Designing a nanobody against a DUF4783 domain-containing protein

A surface that mixes charged and aromatic side chains poses a chemical problem: a binder must cover the rings without stranding the neighbouring charges away from water. Our target, a DUF4783 domain-containing protein from a Saprospiraceae bacterium, presents such a surface, mostly on β-strands. All structures and binding outcomes here come from a structure prediction model, and none is measured in an assay.

Target sequence: MMRILRICVFLFLSQLASGQNINGVFEAIRKVDLVALNVLFDNKMEYCYDNQIEFVDKTIALKALKAFLERNAPKSMTPMHKGNSKGDDSNFAIAIMESTNGKKFRFYIYAETIQGKTLVQELRIDKVN

Starting nanobody: QVQLVESGGGLVQAGASLRLSCAASGSTFDSFVRDIGWYRQAPGKQRELVAAIFVPFGSTNYADSVKGRFTISRDRAKNMVYLQMNSLKPEDTAVYYCNFRRRRRRQVTESWGQGTQVTVSS

Co-folded model of the target and the binder:
Amino acid sequence: MMRILRICVFLFLSQLASGQNINGVFEAIRKVDLVALNVLFDNKMEYCYDNQIEFVDKTIALKALKAFLERNAPKSMTPMHKGNSKGDDSNFAIAIMESTNGKKFRFYIYAETIQGKTLVQELRIDKVN
Amino acid sequence: QVQLVESGGGLVQAGASLRLSCAASGSTFDSFVRDIGWYRQAPGKQRELVAAIFVPFGSTNYADSVKGRFTISRDRAKNMVYLQMNSLKPEDTAVYYCNFRRRRRRQVTESWGQGTQVTVSS
Repeated sequence: MMRILRICVFLFLSQLASGQNINGVFEAIRKVDLVALNVLFDNKMEYCYDNQIEFVDKTIALKALKAFLERNAPKSMTPMHKGNSKGDDSNFAIAIMESTNGKKFRFYIYAETIQGKTLVQELRIDKVN
Repeated sequence: QVQLVESGGGLVQAGASLRLSCAASGSTFDSFVRDIGWYRQAPGKQRELVAAIFVPFGSTNYADSVKGRFTISRDRAKNMVYLQMNSLKPEDTAVYYCNFRRRRRRQVTESWGQGTQVTVSS
């Protein structure tokens, strides 16, 4: 039942317009859904917060992101802009997160589609003034 | 690929202003230009960041030594990047380089201009 439902979501619903995986990443962040993020993140990725850039295993990136979201609980996550390369193999997207603590943050994600899978390779978070 | 040409350097007295320009041509400001920046290198010193734009956010970053004196900007329509340099000091004497970084897969690739000399006399 659940496997069939997930296939139907990917193949049938107009929510597949949101299923460019990139928007699914932002929804997973908003929900603090670490299981979904573990599937969506590439095994090695670049994580950057406050201009500190680290190239790390996704487990380290997820731990850092979890800690960030504990300090800055998501209230909303609003997609702003996206782009792709010729052939749609490379995508980026930007969203604004408003936290319940009143702070706002810009999220940038970069992903590659490899053998039909879109995997996040970079996550950057900056505070909005 | 992207070709970068700097201009606007020269010899000036301390306290003067200069505006550097960087003309980008070829495959210019595409969606995956991540960073645009100005770097400088004085004789016998390492190349250092002066100012940068993180393109996806449009946010800027400056070296502490130039904050409040230098301003980076760009004109996307003209494929131009600028560095306005005010209150110049002899310590600002260097070759100034324009730099673009593009993200592709797990790699960030760089393009550099040939540089423009800025000399500030006391």

Numbering is sequential along each chain, not by an antibody scheme. Mutations are always in the binder, and each variant is built on the running best, initially the starting nanobody.

We begin in CDR2 with Pro56→Gly and Phe57→Asn. Both original residues lie against the target's Ile94 and Tyr108, and Phe57 also reaches its Arg106, Phe107, Arg124 and Asp126. The predicted effect is to reduce binding greatly. The model cannot place this variant reliably, perhaps because the loop loses both stiffness and nonpolar surface.

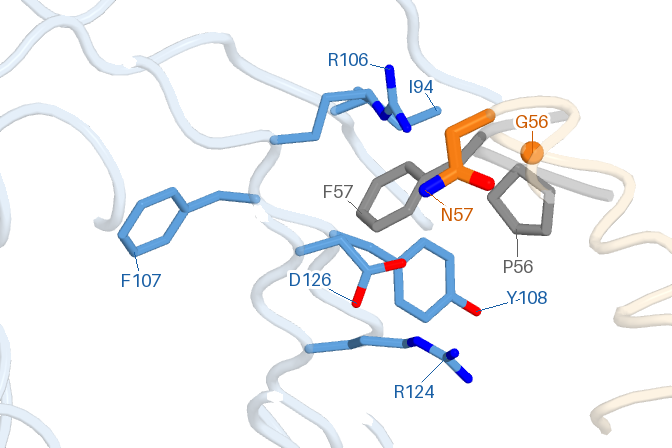
Pro56→Gly and Phe57→Asn laid onto the earlier pose near the target's Ile94 and Tyr108, with old side chains gray, new ones orange and target residues blue. These views use one predicted model apiece and draw its polar contacts as dashes; the text goes by what most predictions agree on, which may be fewer bonds.

In CDR3 come Arg103→Gln, Arg104→Lys and Arg105→Thr. Arg103 forms salt bridges with the target's Glu46 and Glu122, Arg104 grazes its Tyr110 and Glu112, and the Arg105 backbone hydrogen-bonds to that same pair. This binder is predicted to bind far more weakly, and no dependable pose emerges. Removing positive charge beside the glutamates is a plausible cause.

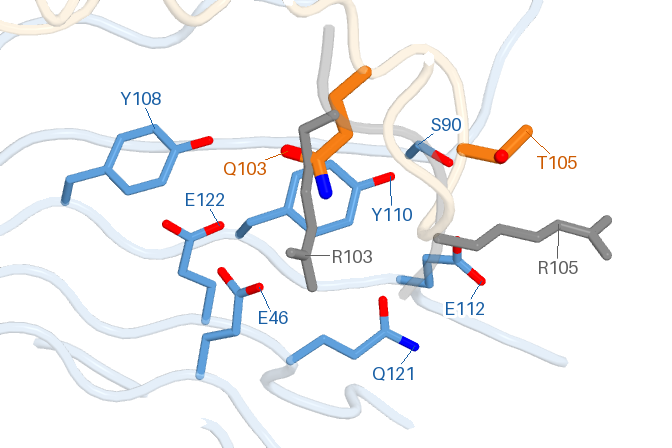
Arg103→Gln and Arg105→Thr near the target's Glu46, Tyr110, Glu112 and Glu122.

Next are Arg34→Trp, Ser59→Glu and Arg105→Glu. Arg34, in CDR1, also pairs with the target's Glu46 and Glu122; Ser59 brushes its Arg106 and Asp126, and Arg105 adjoins its Glu112. According to the model, these mutations sharply decrease binding. The pose is uncertain, but trading arginines away while adding acids probably suits these carboxylates poorly.

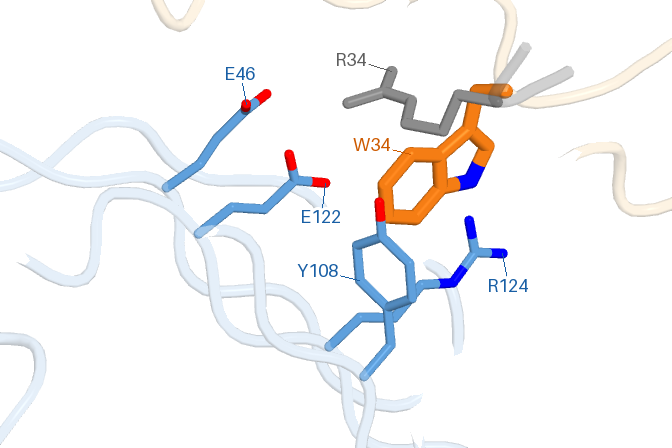
Arg34→Trp near the target's Glu46, Tyr108 and Glu122.

Phe54→Leu and Arg103→Lys alter a ring resting on the target's Tyr108 and Arg124 and an arginine bridging its Glu46 and Glu122. Adding them should make binding much weaker, and the model finds no convincing arrangement. Hydrophobicity and charge are preserved, so shape may matter: leucine lacks a flat ring, and lysine lacks arginine's broad hydrogen-bonding group.

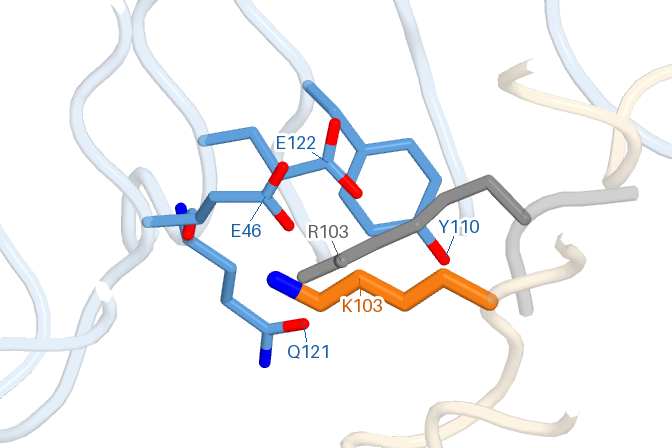
Arg103→Lys near the target's Glu46, Tyr110 and Glu122.

Pro56→Leu and Phe57→Tyr revisit the pair covering the target's Ile94 and Tyr108. Their computed effect is a steep reduction in binding, with no trustworthy pose. Although tyrosine keeps the ring, its hydroxyl may fit badly, or the loop may need proline's constrained backbone.

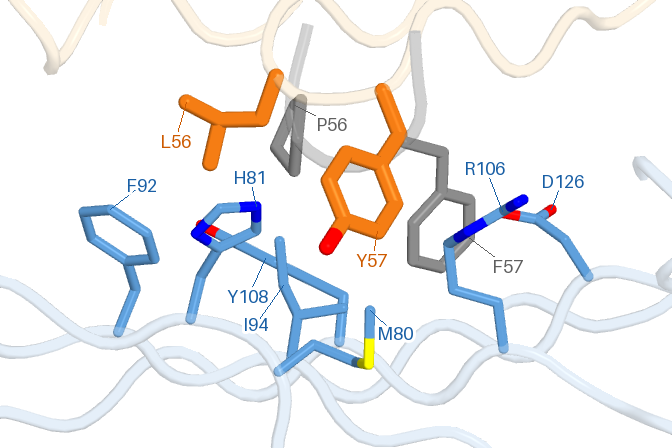
Pro56→Leu and Phe57→Tyr near the target's Ile94, Arg106, Tyr108 and Asp126.

Now consider Arg105→Leu and Arg106→His. Arg105 makes backbone hydrogen bonds to the target's Tyr110 and Glu112, while the binder's Arg106 pairs with the target's Asp42. This binder is expected to bind more weakly. Leu105 keeps the backbone bonds, but His106 only skims the target's Gln121, and the binder's Phe32 loses some contacts. The missing salt bridge may contribute.

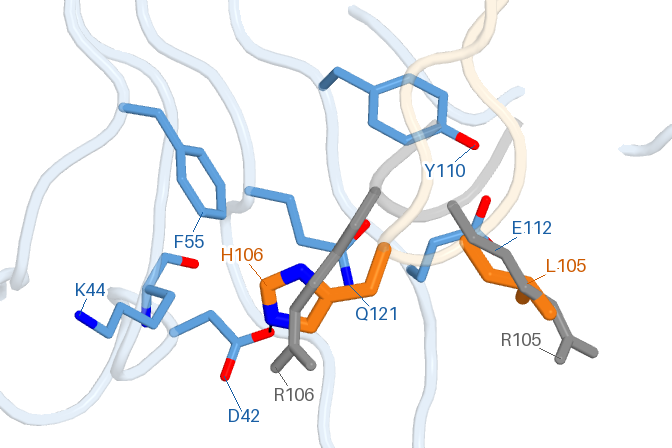
Arg105→Leu and Arg106→His near the target's Asp42, Tyr110, Glu112 and Gln121.

Arg34→Tyr and Arg103→Trp replace both partners of the target's Glu46 and Glu122. The model predicts a large decrease in binding and cannot settle on a pose. Aromatic rings presumably cannot compensate these carboxylates as arginines do.

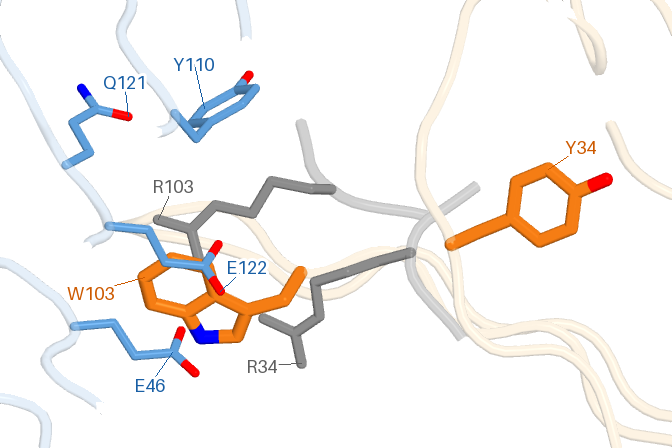
Arg34→Tyr and Arg103→Trp laid onto the earlier pose near the target's Glu46 and Glu122.

In CDR1, Ser31→Trp and Asp35→Tyr change a serine touching the target's Phe92 and an aspartate with no lasting contact. Adding them should make binding tighter, and this variant becomes the running best. Trp31 spreads over the target's Asn84, Ser85, Ser90, Phe92 and Tyr110, partly taking over from the binder's Phe32. Tyr35 meets the target's Ile53 and hydrogen-bonds to its Arg124, while the binder's Arg34 gains contact with the target's Tyr108 and Tyr110. Either new ring could help by burying more surface.

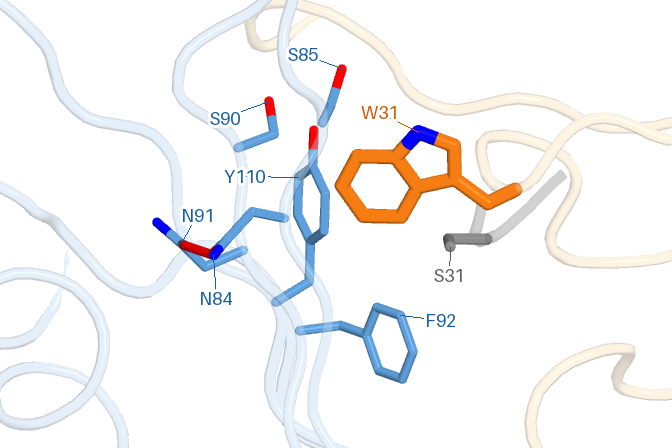
Ser31→Trp near the target's Asn84, Ser85, Phe92 and Tyr110.

Arg103→Tyr and Arg104→Ile follow. Arg103 still bridges the target's Glu46 and Glu122, and Arg104 now pairs with its Asp88. The predicted effect is to reduce binding severely, leaving the placement unresolved. Neutral side chains probably leave those acids poorly compensated.

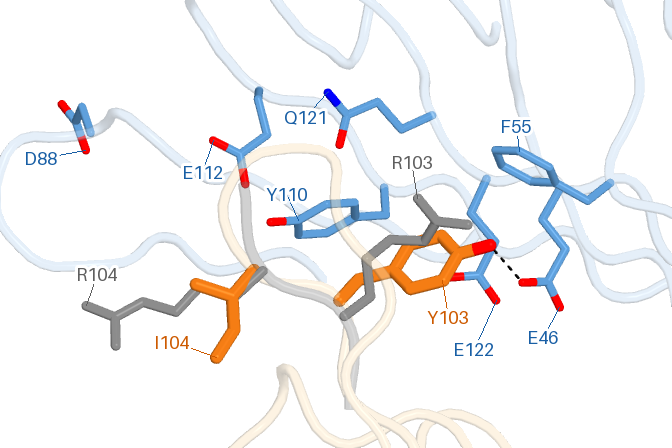
Arg103→Tyr and Arg104→Ile near the target's Glu46, Asp88 and Glu122.

Next come Trp31→Lys, Phe32→Asp and Glu110→Asp. Trp31 covers the patch around the target's Phe92, Phe32 touches its Ser85, and the binder's Glu110 has no regular partner. This binder is predicted to bind more weakly. None of the new residues holds a contact, and the pose shifts, separating the binder's Arg34 and Pro56 from the target's Tyr108. Losing the rings may unseat CDR1.

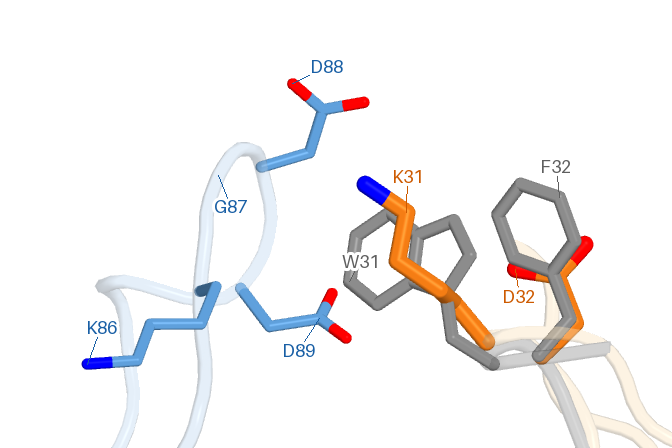
Trp31→Lys and Phe32→Asp near the target's Lys86, Asp88 and Asp89, with the old binder laid onto the new pose.

Arg34→Asp and Arg101→Lys change residues paired with the target's Glu122 and Glu46, respectively; Arg34 also lies against its Tyr108 and Tyr110. According to the model, binding decreases greatly, and no credible pose remains. Repulsion between the new aspartate and the target's Glu122 is a likely contributor.

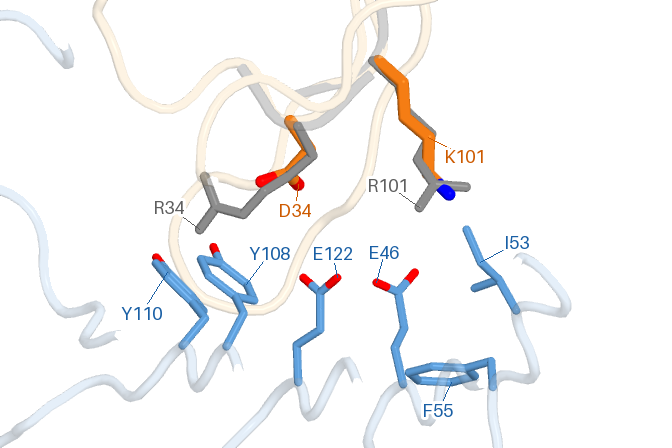
Arg34→Asp and Arg101→Lys near the target's Glu46, Tyr108 and Glu122.

Trp31→Phe and Arg105→Asn alter the ring over the target's Phe92 and an arginine that now pairs with its Asp88 and makes a backbone bond to its Glu112. Adding them should tighten binding, so both are carried forward. Phe31 no longer touches the target's Tyr110 but adds its Gly83 and Asn91, while Asn105 keeps the backbone bond without the salt bridge. The smaller ring may fit better, though its effect is not isolated.

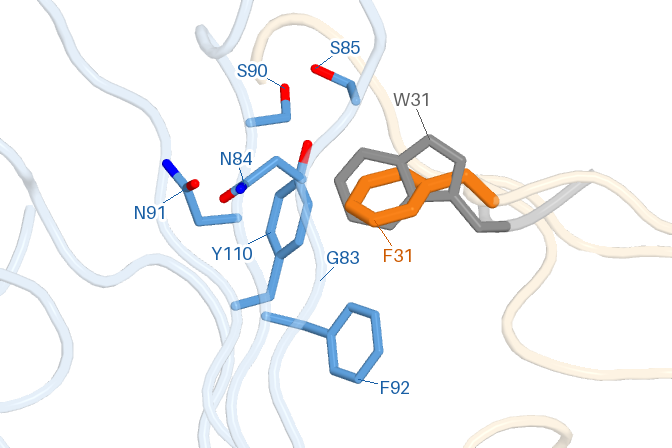
Trp31→Phe near the target's Gly83, Asn84, Asn91 and Phe92.

Then come Phe31→Arg and Asn105→Arg. Phe31 spans the patch from the target's Gly83 to its Phe92, and the Asn105 backbone bonds to its Glu112. The computed effect is to reduce binding sharply. Arg105 gains a salt bridge to the target's Glu112, but Arg31 engages only its Ser85. Since the previous running best had Arg105, the lost ring is the likelier cause.

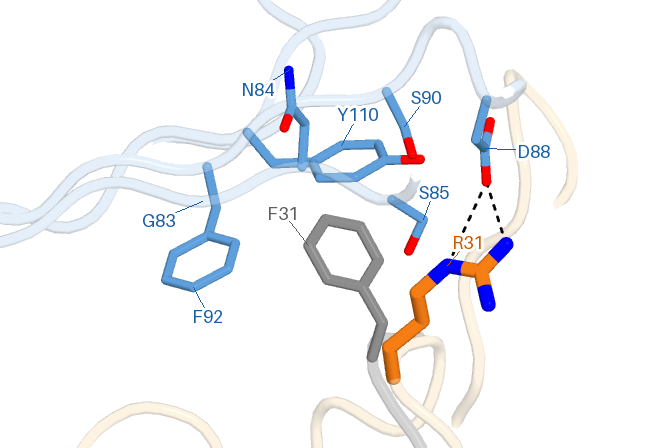
Phe31→Arg near the target's Asn84, Ser85 and Phe92.

Phe54→Ser, Ser59→Leu and Arg101→Tyr change, in turn, a ring against the target's Tyr108 and Arg124, a hydrogen bond to its Asp126, and a salt bridge to its Glu46. This binder is expected to bind far more weakly and cannot be positioned with confidence. Any of these losses could be responsible.

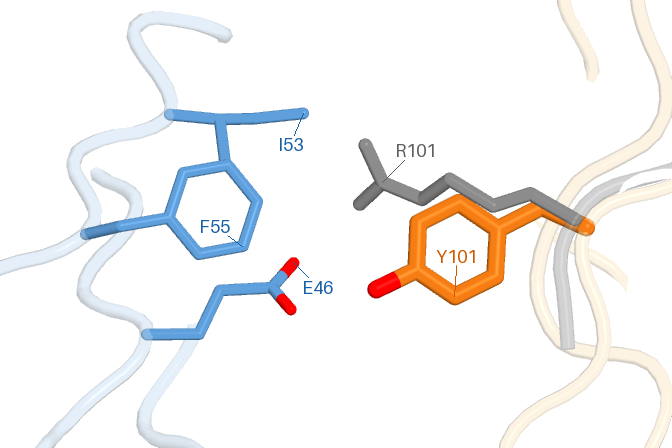
Arg101→Tyr laid onto the earlier pose near the target's Glu46, Ile53 and Phe55.

Back in CDR3 are Arg102→Leu, Asn105→Arg and Gln107→Val. Only Asn105 has a persistent contact, its backbone bond to the target's Glu112. According to the model, these mutations increase binding, giving a new running best. Arg105 lies against the target's Asp88 and Glu112, its backbone now bonding to the target's Tyr110, and the binder's Arg104 adds contact with that aspartate. Leu102 and Val107 find no partners; they might influence loop shape, but the contacts do not settle the cause.

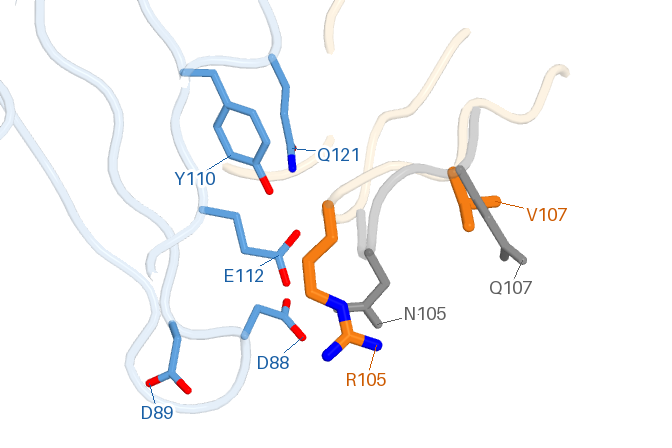
Asn105→Arg and Gln107→Val near the target's Asp88, Tyr110 and Glu112.

Phe32→Lys, Tyr35→Gly and Phe54→Arg replace aromatic residues. Phe32 grazes the target's Ser85 and Asp88, Tyr35 and Phe54 meet its Ile53 and Tyr108, respectively, and both contact its Arg124. Adding these mutations should make binding much weaker, and no reliable complex results. Lost packing, plus a positive charge beside the target's Arg124, could explain this.

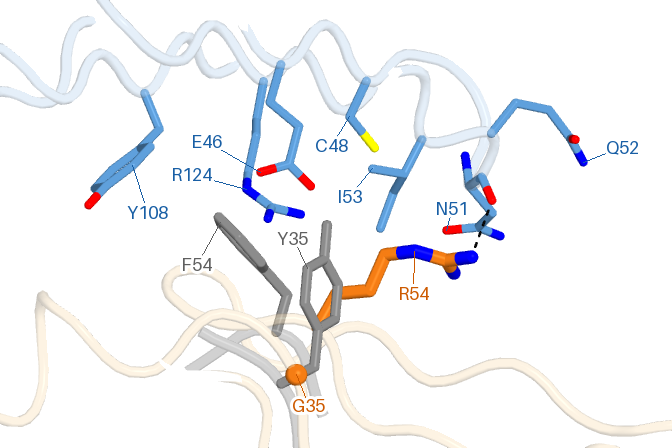
Tyr35→Gly and Phe54→Arg near the target's Ile53, Tyr108 and Arg124.

Tyr35→Gln and Arg101→Asp alter the tyrosine touching the target's Ile53 and Arg124 and an arginine now only brushing its Glu46, Ile53 and Phe55. Their predicted effect is to reduce binding greatly. Neither replacement keeps a contact, and the shifted pose draws the binder's Phe31 off much of its patch. The missing ring or an acid near the target's Glu46 may be responsible.

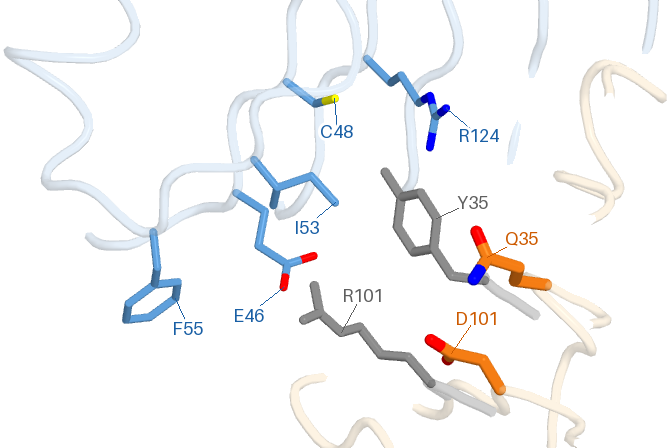
Tyr35→Gln and Arg101→Asp near the target's Glu46, Ile53 and Arg124.

Phe32→Gly and Arg105→Asn change a ring skimming the target's Ser85 and Asp88 and an arginine against its Asp88 and Glu112. This binder is predicted to bind far more weakly. Gly32 has no partner, while Asn105 keeps the backbone bond and adds a hydrogen bond to the target's Ser90. The contacts hardly explain so large a loss. Asn105 was tolerated earlier, so Phe32 may support the shape of CDR1.

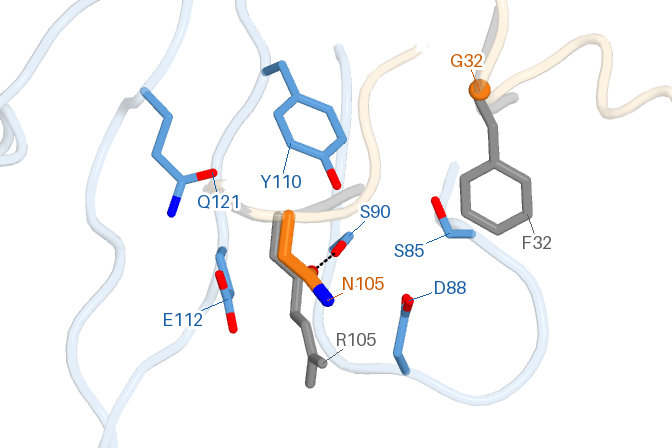
Phe32→Gly and Arg105→Asn near the target's Ser85, Asp88, Ser90 and Glu112.

The overall best carries Ser31→Phe, Asp35→Tyr, Arg102→Leu and Gln107→Val, with Arg105 restored. It has a confidently modelled interface and is predicted to bind far more strongly than the start.

Final nanobody: QVQLVESGGGLVQAGASLRLSCAASGSTFDFFVRYIGWYRQAPGKQRELVAAIFVPFGSTNYADSVKGRFTISRDRAKNMVYLQMNSLKPEDTAVYYCNFRLRRRRVVTESWGQGTQVTVSS

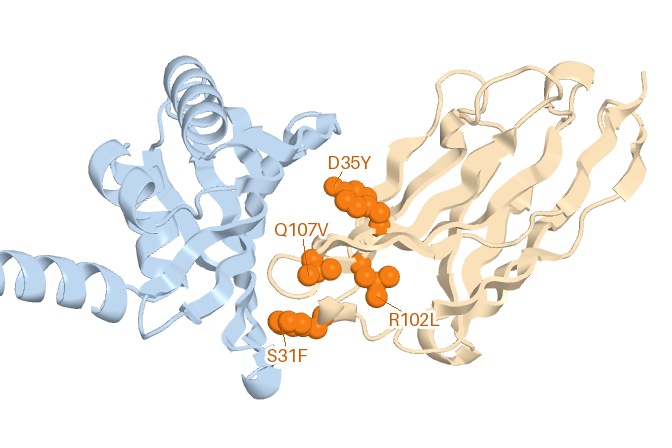
The final complex, with the target pale blue, the binder pale orange and side chains that differ from the start as orange spheres.

Although no mutation is tested alone, the predictions favor rings at several binder positions: Phe or Trp at 31 over the target's Phe92, Tyr35 beside its Ile53 and Arg124, and Phe54 and Phe57, with Pro56, around its Tyr108. They also favor arginines facing the acids: the binder's Arg34 and Arg103 at the target's Glu122, with Arg103 also reaching Glu46, and the binder's Arg104 and Arg106 at the target's Asp88 and Asp42. Position 105 accepts Arg or Asn, apparently relying on backbone hydrogen bonding, and the binder's Phe32 and Arg101 seem worth keeping despite their light contacts. The predictions disfavor replacing the rings with small or charged side chains, adding acids near the target's carboxylates, and assuming that lysine can stand in for arginine.